# Reading an antibody interface on a DUF1499 domain

An alanine near the end of a helix lies at the centre of this site, its small side chain leaving the neighbouring backbone open to approach. It belongs to the target, a bacterial DUF1499 domain-containing protein, and the binder was an antibody Fv made of a heavy-chain and a light-chain variable domain. All structures and effects described here were computed, and none was confirmed by experiment.

Target sequence: MYIGNSKVPDHLGVVDGRLAPLPDSPNAVSSQTDNPEKRVEPLPILGDKVNSMEKIKQAILAYGGSTIVNEREEYIHVVFSTPRMKYKDDVEFYIDEANQVIHIRSASRVGHSDLGLNRKRYEELKGLYMQ

Starting design: VH: DVQLQESGPSLVKPSQTLSLTCSVTGDSISKLALSWIRKFPGNRLEYMGYVLSHGYTRYNPSLKSRISITRDTSKNQYYLDLNSVTTEDTATYYCANLKGTYWGQGTLVTVSA VL: DIVLTQSPATLSVTPGNSVSLSCRASQSIDIFLHWYQQKSHESPRLLIKYASTLESGIPSRFSGSGSGTDFTLSINSVETEDFGMYFCQQMFGPLRTFGGGTKLEIK

Structure prediction before any mutation:
Amino acid sequence: MYIGNSKVPDHLGVVDGRLAPLPDSPNAVSSQTDNPEKRVEPLPILGDKVNSMEKIKQAILAYGGSTIVNEREEYIHVVFSTPRMKYKDDVEFYIDEANQVIHIRSASRVGHSDLGLNRKRYEELKGLYMQ
Amino acid sequence: DVQLQESGPSLVKPSQTLSLTCSVTGDSISKLALSWIRKFPGNRLEYMGYVLSHGYTRYNPSLKSRISITRDTSKNQYYLDLNSVTTEDTATYYCANLKGTYWGQGTLVTVSA
Amino acid sequence: DIVLTQSPATLSVTPGNSVSLSCRASQSIDIFLHWYQQKSHESPRLLIKYASTLESGIPSRFSGSGSGTDFTLSINSVETEDFGMYFCQQMFGPLRTFGGGTKLEIK
Repeated sequence: MYIGNSKVPDHLGVVDGRLAPLPDSPNAVSSQTDNPEKRVEPLPILGDKVNSMEKIKQAILAYGGSTIVNEREEYIHVVFSTPRMKYKDDVEFYIDEANQVIHIRSASRVGHSDLGLNRKRYEELKGLYMQ
Repeated sequence: DVQLQESGPSLVKPSQTLSLTCSVTGDSISKLALSWIRKFPGNRLEYMGYVLSHGYTRYNPSLKSRISITRDTSKNQYYLDLNSVTTEDTATYYCANLKGTYWGQGTLVTVSA
Repeated sequence: DIVLTQSPATLSVTPGNSVSLSCRASQSIDIFLHWYQQKSHESPRLLIKYASTLESGIPSRFSGSGSGTDFTLSINSVETEDFGMYFCQQMFGPLRTFGGGTKLEIK
């Protein structure tokens, strides 16, 4: 359990315009899942891809408790530490210019419930991004 | 390179509003996020709040009813207003980017009758 | 409230010797701690980010270590320009807080 929590998942990223499927964890969220209980709305692009990425990074920095693991022109992978310290949550943003949205995936590395933290954090990040 | 500079009055009377400006050169504030921080006599630092590049603000709860951080993108300036000041608000006030990599030189504001 | 306690309050050192400054958090903050230096009449200068990452342009004699609640800033072979105040700052939560500082002074 603890070893899995510290290990970066190797299945993350974008394949054919899609972020990875969600784990069975009850609190994971994605804008690309078919499961309505785990679905969240994607973010709008603000201005262009470059401006949107900068605003995503600014929101991440303002939220606190995170490090950026991988960053590309249209993709960013961020790791958040939870209040309990033992758990890491992987958050990914993918800018889909063709559809003019930014997709999100947020999931804990360990499959235990975090009382909806992935959803709560996304809602706050959305507020930091859009407002 | 980005440069930040605070300006405003060095003396404010109790119960008045402390108003400071942070002027930015080297980049547009439409792309920046900015913090206000103050240092009290005795070297204690307090994080006051921030404003993000699109106008979102967050304030230290201890100041929330008194603080306002605003900006004017056409002048490339940020503003700090602190209402109803007391002598305990005497401090050196800094603006800094959210990452903490650029800081203004600071401006001492004394609150005294 | 995340309280950062720095010790010692004052540290006297002869140039050329090495020192370590301590910062302790009231709760675990993982690696989300920065170190700043502030010399007299200057603004703070970021030295170390995320507990151990040296900021660009900072001399390699500075290093940071620790995670969770206990953090250390180390200065190998102190130089005369290193004297001044050192502050830790946490960025684990949205409300950033600072430690009380350590004054590094000439012995």

Residues are numbered sequentially along each chain, without an antibody numbering scheme. In the starting model, the heavy chain covered the target helix bearing Lys55, Gln58, Leu61 and that alanine, Ala62, and reached a second helix around Leu128. The light chain met the target's Gly65 loop and the strand residues Ser81 and Lys88. Each variant was made from the best design so far and compared with it.

## Heavy-chain Lys99Glu

Replacing heavy-chain Lys99 with glutamate strengthened the modelled interaction, and the change was carried forward. This CDR-H3 residue lay against target Leu61 both before and after, as either side chain can do with its methylene groups. Reversing the charge may have suited the wider electrostatic surroundings, but no new contact explained the gain.

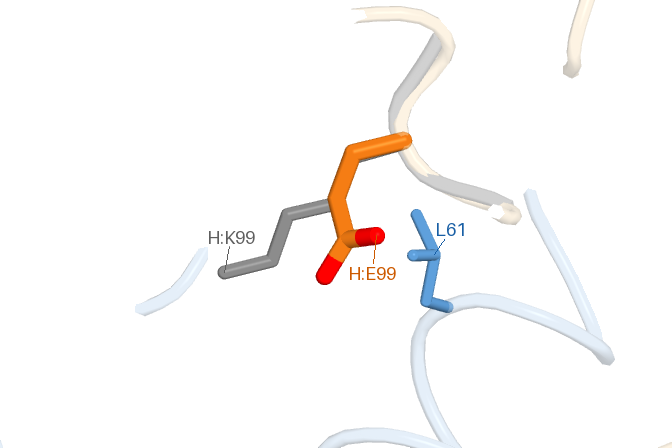
Heavy-chain Lys99Glu beside target Leu61, with the old side chain in gray, the new one in orange and target residues in blue. The close-ups each come from a single predicted structure, whose polar contacts are dashed; the text counts only contacts that most of the models share.

## Heavy-chain His54Leu

Heavy-chain His54Leu left predicted binding about the same and was not kept. In CDR-H2, the histidine had touched target Lys55, Met130 and Gln131 and hydrogen-bonded to the backbone of Leu128, Tyr129 and Gln131. Leucine preserved the packing, but its side chain cannot form hydrogen bonds. Nonpolar contact may have made up for their loss.

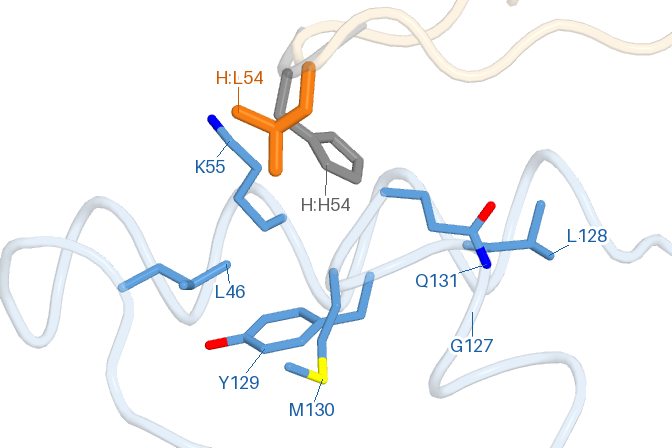
Heavy-chain His54Leu among target Lys55, Leu128, Tyr129, Met130 and Gln131.

## Heavy-chain Tyr50Asn, Leu52Phe and Ser53Asp

Together, heavy-chain Tyr50Asn, Leu52Phe and Ser53Asp were predicted to impair binding greatly, and all were dropped. Tyr50 had rested on target Ala62, Leu52 had bridged Ala62 and Leu128, and Ser53 had hydrogen-bonded to Lys55 and Gln58. The variant could not be placed reliably, so its contacts were unknown. It changed size or charge at three neighbouring CDR-H2 positions, any of which could have been responsible.

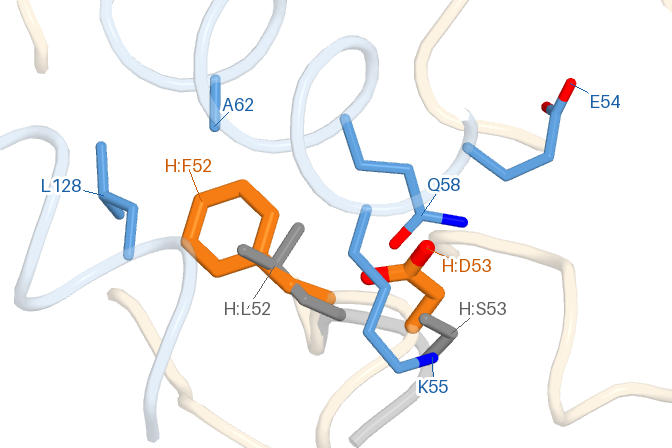
Heavy-chain Leu52Phe and Ser53Asp, laid onto the earlier design's pose, near target Lys55, Gln58, Ala62 and Leu128.

## Heavy-chain His54Asn

With heavy-chain His54Asn the modelled interaction grew stronger, and this variant became the best design so far. Asparagine retained hydrogen bonds to the backbone of target Leu128 and Tyr129 and still touched Lys55 and Gln131. It gave up histidine's contact with Met130 and the bond to Gln131.

The last turn of a helix exposes carbonyl groups that lack partners within the helix, and a compact amide may serve them with better geometry than an imidazole ring. Here a shorter set of contacts went with a better prediction.

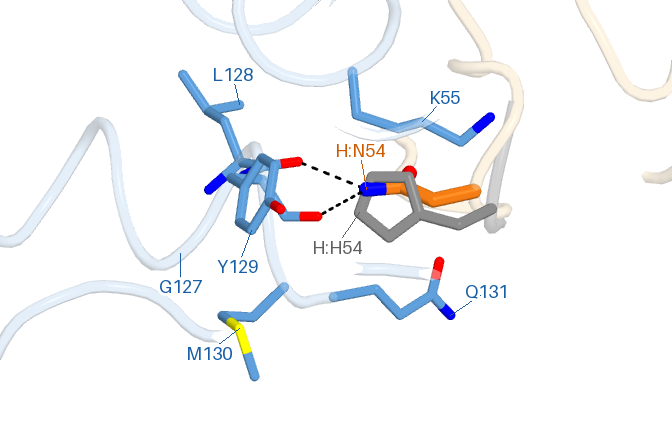
Heavy-chain His54Asn beside target Lys55 and the stretch from Gly127 to Gln131.

## Light-chain Asp30Phe

The modelled interaction became much weaker with light-chain Asp30Phe, so the aspartate stayed. From CDR-L1 it had formed a hydrogen bond with target Ser81 and a salt bridge with Lys88. Phenylalanine made neither, lying instead against Ser81, Thr82, Pro83 and Lys86. The broader contact apparently could not repay the loss of a carboxylate matched to a hydroxyl and a positive charge.

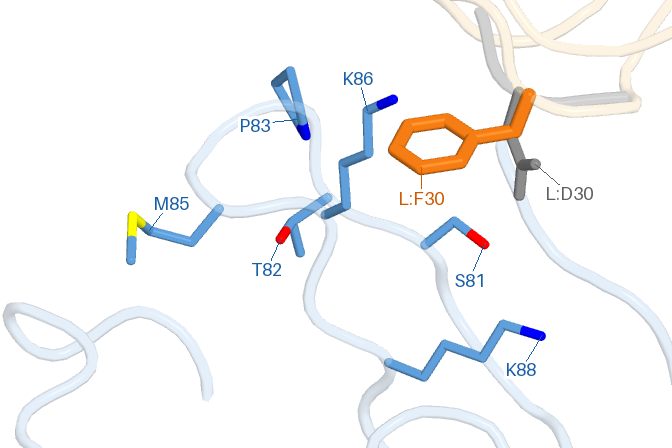
Light-chain Asp30Phe near target Ser81, Thr82, Pro83, Lys86 and Lys88.

## Heavy-chain Ile29Val with light-chain Met91Glu and Gly93Thr

Heavy-chain Ile29Val, combined with light-chain Met91Glu and Gly93Thr, was predicted to improve binding, and all three were carried forward. Heavy-chain position 29 had no stable contact with the target in either form. In CDR-L3, Glu91 kept methionine's backbone-to-backbone hydrogen bond with target Gly65. Thr93 only grazed target Tyr63, where glycine had grazed Tyr63 and Gly64.

The clearer changes lay elsewhere. In the heavy chain, the Ser30 backbone gained a hydrogen bond to target Lys55, Tyr50 gained one to the Ala62 backbone, and Leu52 came against Gln58. Light-chain Phe92 lost its backbone bond to Gly65. The loops may have settled slightly differently, but no single replacement could be credited.

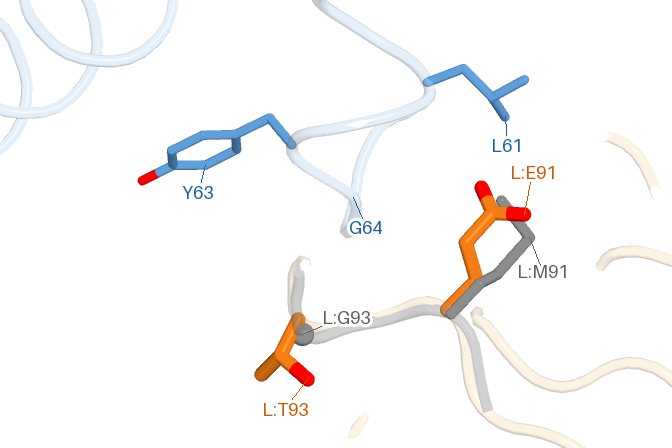
Light-chain Met91Glu and Gly93Thr near target Leu61, Tyr63 and Gly64.

## Heavy-chain Ser53Leu and Tyr56Phe with light-chain Leu95Tyr

A much weaker modelled interaction followed heavy-chain Ser53Leu and Tyr56Phe with light-chain Leu95Tyr, and the set was discarded. Leu53 touched target Lys55 and kept its backbone bond to Gln58, but lost serine's side-chain hydrogen bonds to both. Phe56 stayed on target Leu128 while losing tyrosine's packing and backbone bond with Gln131. Light-chain position 95 held no lasting contact before or after.

Hydrogen bonds from heavy-chain Ser30 to target Lys55 and from light-chain Arg96 to the Ala62 backbone also disappeared. Erosion of this polar network was a plausible cause, though the share of each replacement remained unknown.

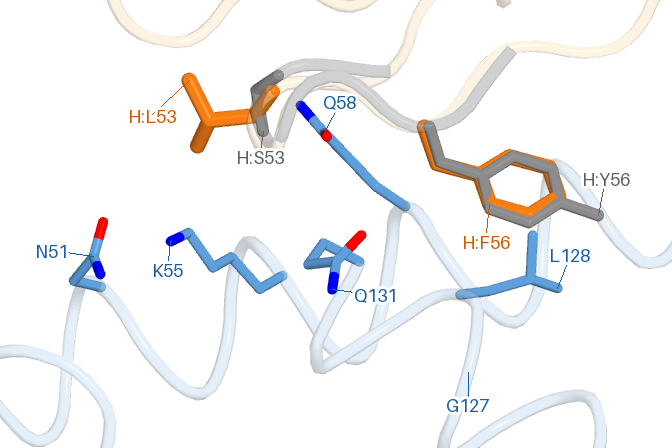
Heavy-chain Ser53Leu and Tyr56Phe near target Lys55, Gln58, Leu128 and Gln131.

## Heavy-chain Glu99Trp with light-chain Asp30Asn and Glu91Ile

Combining heavy-chain Glu99Trp with light-chain Asp30Asn and Glu91Ile sharply impaired predicted binding, and none was kept. The original residues had met target Leu61, the Ser81 and Lys88 pair, and Gly65, respectively. No dependable arrangement emerged for the variant. Asparagine cannot form the salt bridge to Lys88, but the variant also removed two other negative charges and added a bulky indole, so the cause could not be isolated.

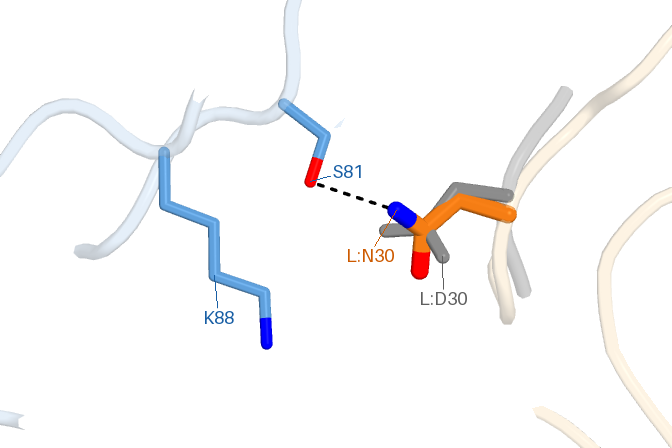
Light-chain Asp30Asn beside target Ser81 and Lys88.

## Heavy-chain Leu98Asn

Heavy-chain Leu98Asn made the modelled interaction far weaker and was set aside. This CDR-H3 leucine had covered target Leu61 and Ala62, a nonpolar patch on the helix, and with asparagine the position of the antibody became uncertain. The two side chains are similar in size and branching, which suggested that polarity was the problem. An amide loses its bonds to water on burial, and these target side chains offer none in return.

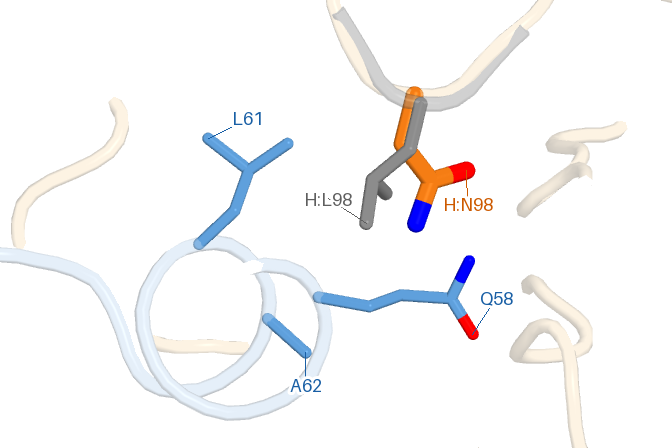
Heavy-chain Leu98Asn, laid onto the earlier design's pose, facing target Gln58, Leu61 and Ala62.

## Heavy-chain Ala33Ser and Leu98Ile with light-chain Pro94Gly

Predicted binding fell steeply with heavy-chain Ala33Ser and Leu98Ile plus light-chain Pro94Gly, so these were rejected. Ala33 had touched target Gln58, Leu98 had covered Leu61 and Ala62, and Pro94 had leaned on Tyr63. The new contacts could not be established with confidence. Serine adds polarity, isoleucine moves the branch nearer the backbone, and glycine loosens a loop. Any of these might have disturbed a close fit.

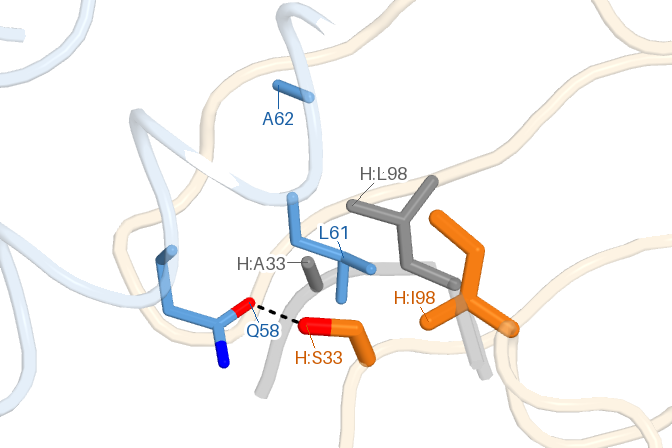
Heavy-chain Leu98Ile and Ala33Ser near target Gln58, Leu61 and Ala62.

## Heavy-chain Leu98Tyr

Tyrosine in place of heavy-chain Leu98 was predicted to impair binding severely and was not adopted. Leucine's contact with target Leu61 and Ala62 gave way to a complex too uncertain to interpret. A large, flat ring probably did not fit the space. Taken with the asparagine result, this suggested a need for both nonpolar character and a shape close to leucine's.

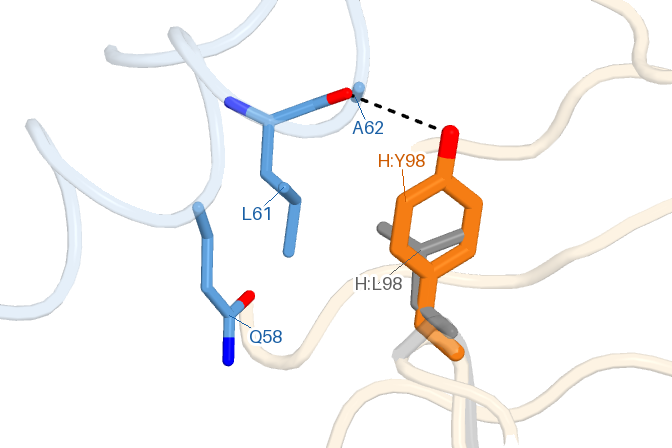
Heavy-chain Leu98Tyr facing target Gln58, Leu61 and Ala62.

## Heavy-chain Leu52Asp

Heavy-chain Leu52Asp greatly weakened the modelled interaction, and leucine was retained. It had nestled among target Gln58, Ala62 and Leu128, spanning the two helices, whereas the aspartate variant had no well-defined placement. Burying a carboxylate in this largely nonpolar spot would probably be costly.

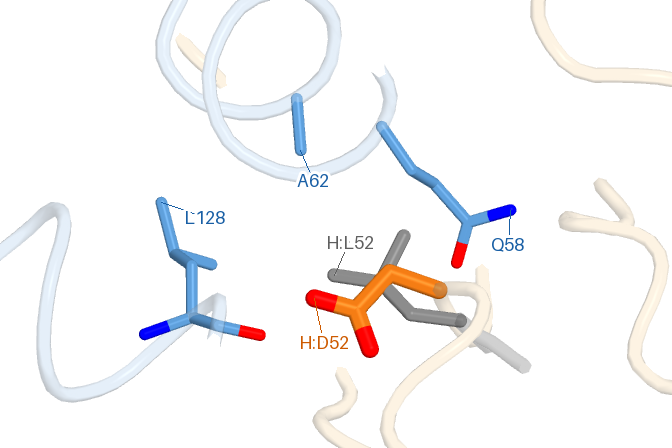
Heavy-chain Leu52Asp, laid onto the earlier design's pose, among target Gln58, Ala62 and Leu128.

## Heavy-chain Tyr50Arg and Leu98Ala with light-chain Asp30Pro

The variant carrying heavy-chain Tyr50Arg and Leu98Ala and light-chain Asp30Pro had a far weaker modelled interaction and was dropped. Tyr50 had touched target Ala62 and bonded to its backbone, Leu98 had covered Leu61 and Ala62, and Asp30 had engaged Ser81 and Lys88. No trustworthy geometry was obtained. Earlier single replacements had shown the Leu98 and Asp30 positions to be sensitive, so this result said little about Tyr50 itself.

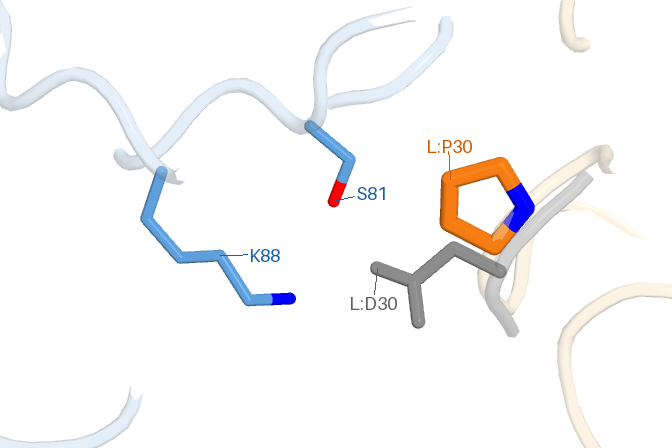
Light-chain Asp30Pro, laid onto the earlier design's pose, beside target Ser81 and Lys88.

## Heavy-chain Asn54Leu

Heavy-chain Asn54Leu was predicted to impair binding, and asparagine stayed. Leucine touched target Lys55, Met130 and Gln131, but gave up the hydrogen bonds to the Leu128 and Tyr129 backbone. This agreed with the earlier variants, in which leucine matched histidine and asparagine surpassed it. Since histidine also bonded to this helix end, the advantage probably came from how well the small amide fitted while doing so.

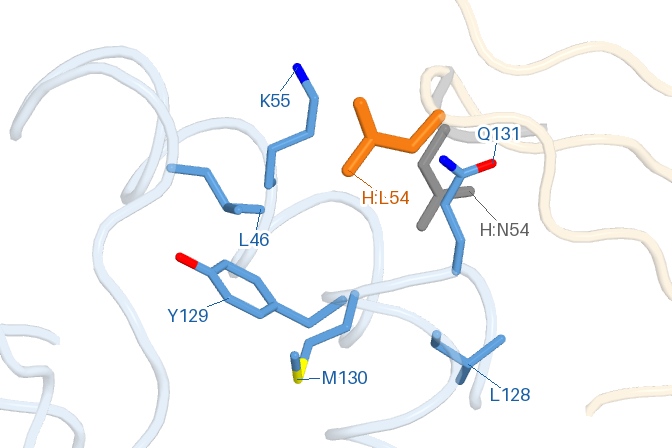
Heavy-chain Asn54Leu among target Lys55, Leu128, Tyr129, Met130 and Gln131.

## Heavy-chain Tyr56Glu

With heavy-chain Tyr56Glu, the modelled interaction weakened drastically, and the replacement was not kept. The tyrosine had lain across target Leu128 and Gln131, with its backbone hydrogen-bonded to Gln131. The variant's contacts could not be read reliably. Glutamate probably failed to replace the broad ring surface and brought a charge next to the nonpolar Leu128.

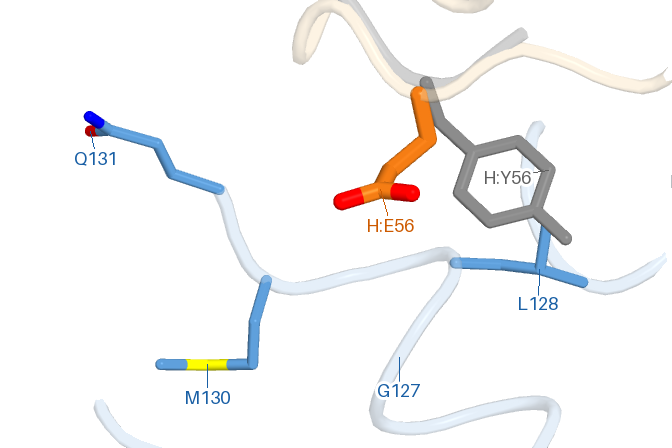
Heavy-chain Tyr56Glu near target Gly127, Leu128, Met130 and Gln131.

## Light-chain Pro94Arg

Light-chain Pro94Arg gave a weaker modelled interaction and was left out. Proline had sat against target Tyr63, whereas arginine only brushed Ala62 and Tyr63. The backbone bond from heavy-chain Ser30 to target Lys55 was also lost. Proline may have supplied both a compact contact surface and a restraint on CDR-L3 that a long, flexible side chain could not.

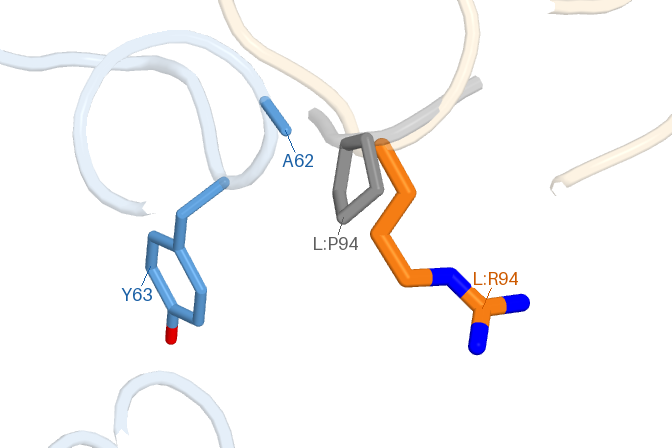
Light-chain Pro94Arg beside target Ala62 and Tyr63.

## What the target wants from a binder

The best design overall carried heavy-chain Ile29Val, His54Asn and Lys99Glu with light-chain Met91Glu and Gly93Thr. Its predicted binding was far better than that of the starting design, and its interface was modelled with confidence.

Final design: VH: DVQLQESGPSLVKPSQTLSLTCSVTGDSVSKLALSWIRKFPGNRLEYMGYVLSNGYTRYNPSLKSRISITRDTSKNQYYLDLNSVTTEDTATYYCANLEGTYWGQGTLVTVSA VL: DIVLTQSPATLSVTPGNSVSLSCRASQSIDIFLHWYQQKSHESPRLLIKYASTLESGIPSRFSGSGSGTDFTLSINSVETEDFGMYFCQQEFTPLRTFGGGTKLEIK

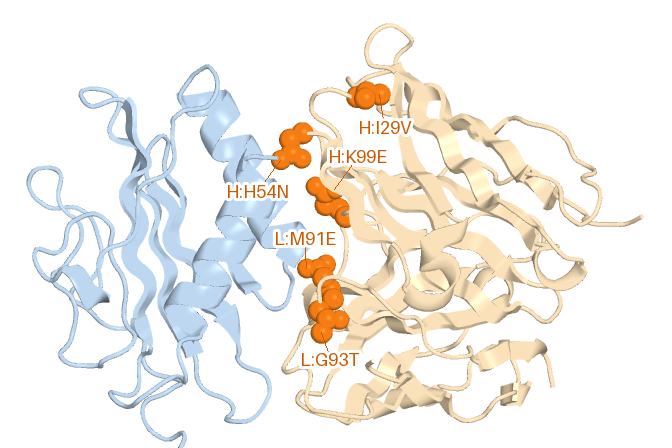
The final complex, with the target in pale blue, the binder in pale orange and the side chains that differ from the start as orange spheres.

The predictions favored a closely fitted nonpolar centre. Heavy-chain Leu98 covered target Leu61 and Ala62, heavy-chain Leu52 linked Ala62 to Leu128, and the ring of heavy-chain Tyr56 lay over Leu128. Light-chain Pro94 added a compact contact with Tyr63.

Around that centre, they favored well-matched polar groups: a small amide at heavy-chain 54 for the backbone of target Leu128 and Tyr129, and a carboxylate at light-chain 30 for Ser81 and Lys88. Glutamate was preferred to lysine at heavy-chain 99, for reasons the contacts did not reveal. Heavy-chain Ser53, bonded to target Lys55 and Gln58, and Tyr50, bonded to the Ala62 backbone, also appeared worth keeping, though neither was tested alone.

The changes to avoid, according to the predictions, were a polar or bulky residue at heavy-chain 98, a negative charge at heavy-chain 52 or 56, arginine at light-chain 94, and trading the polar bonds of heavy-chain Asn54 or light-chain Asp30 for extra nonpolar contact.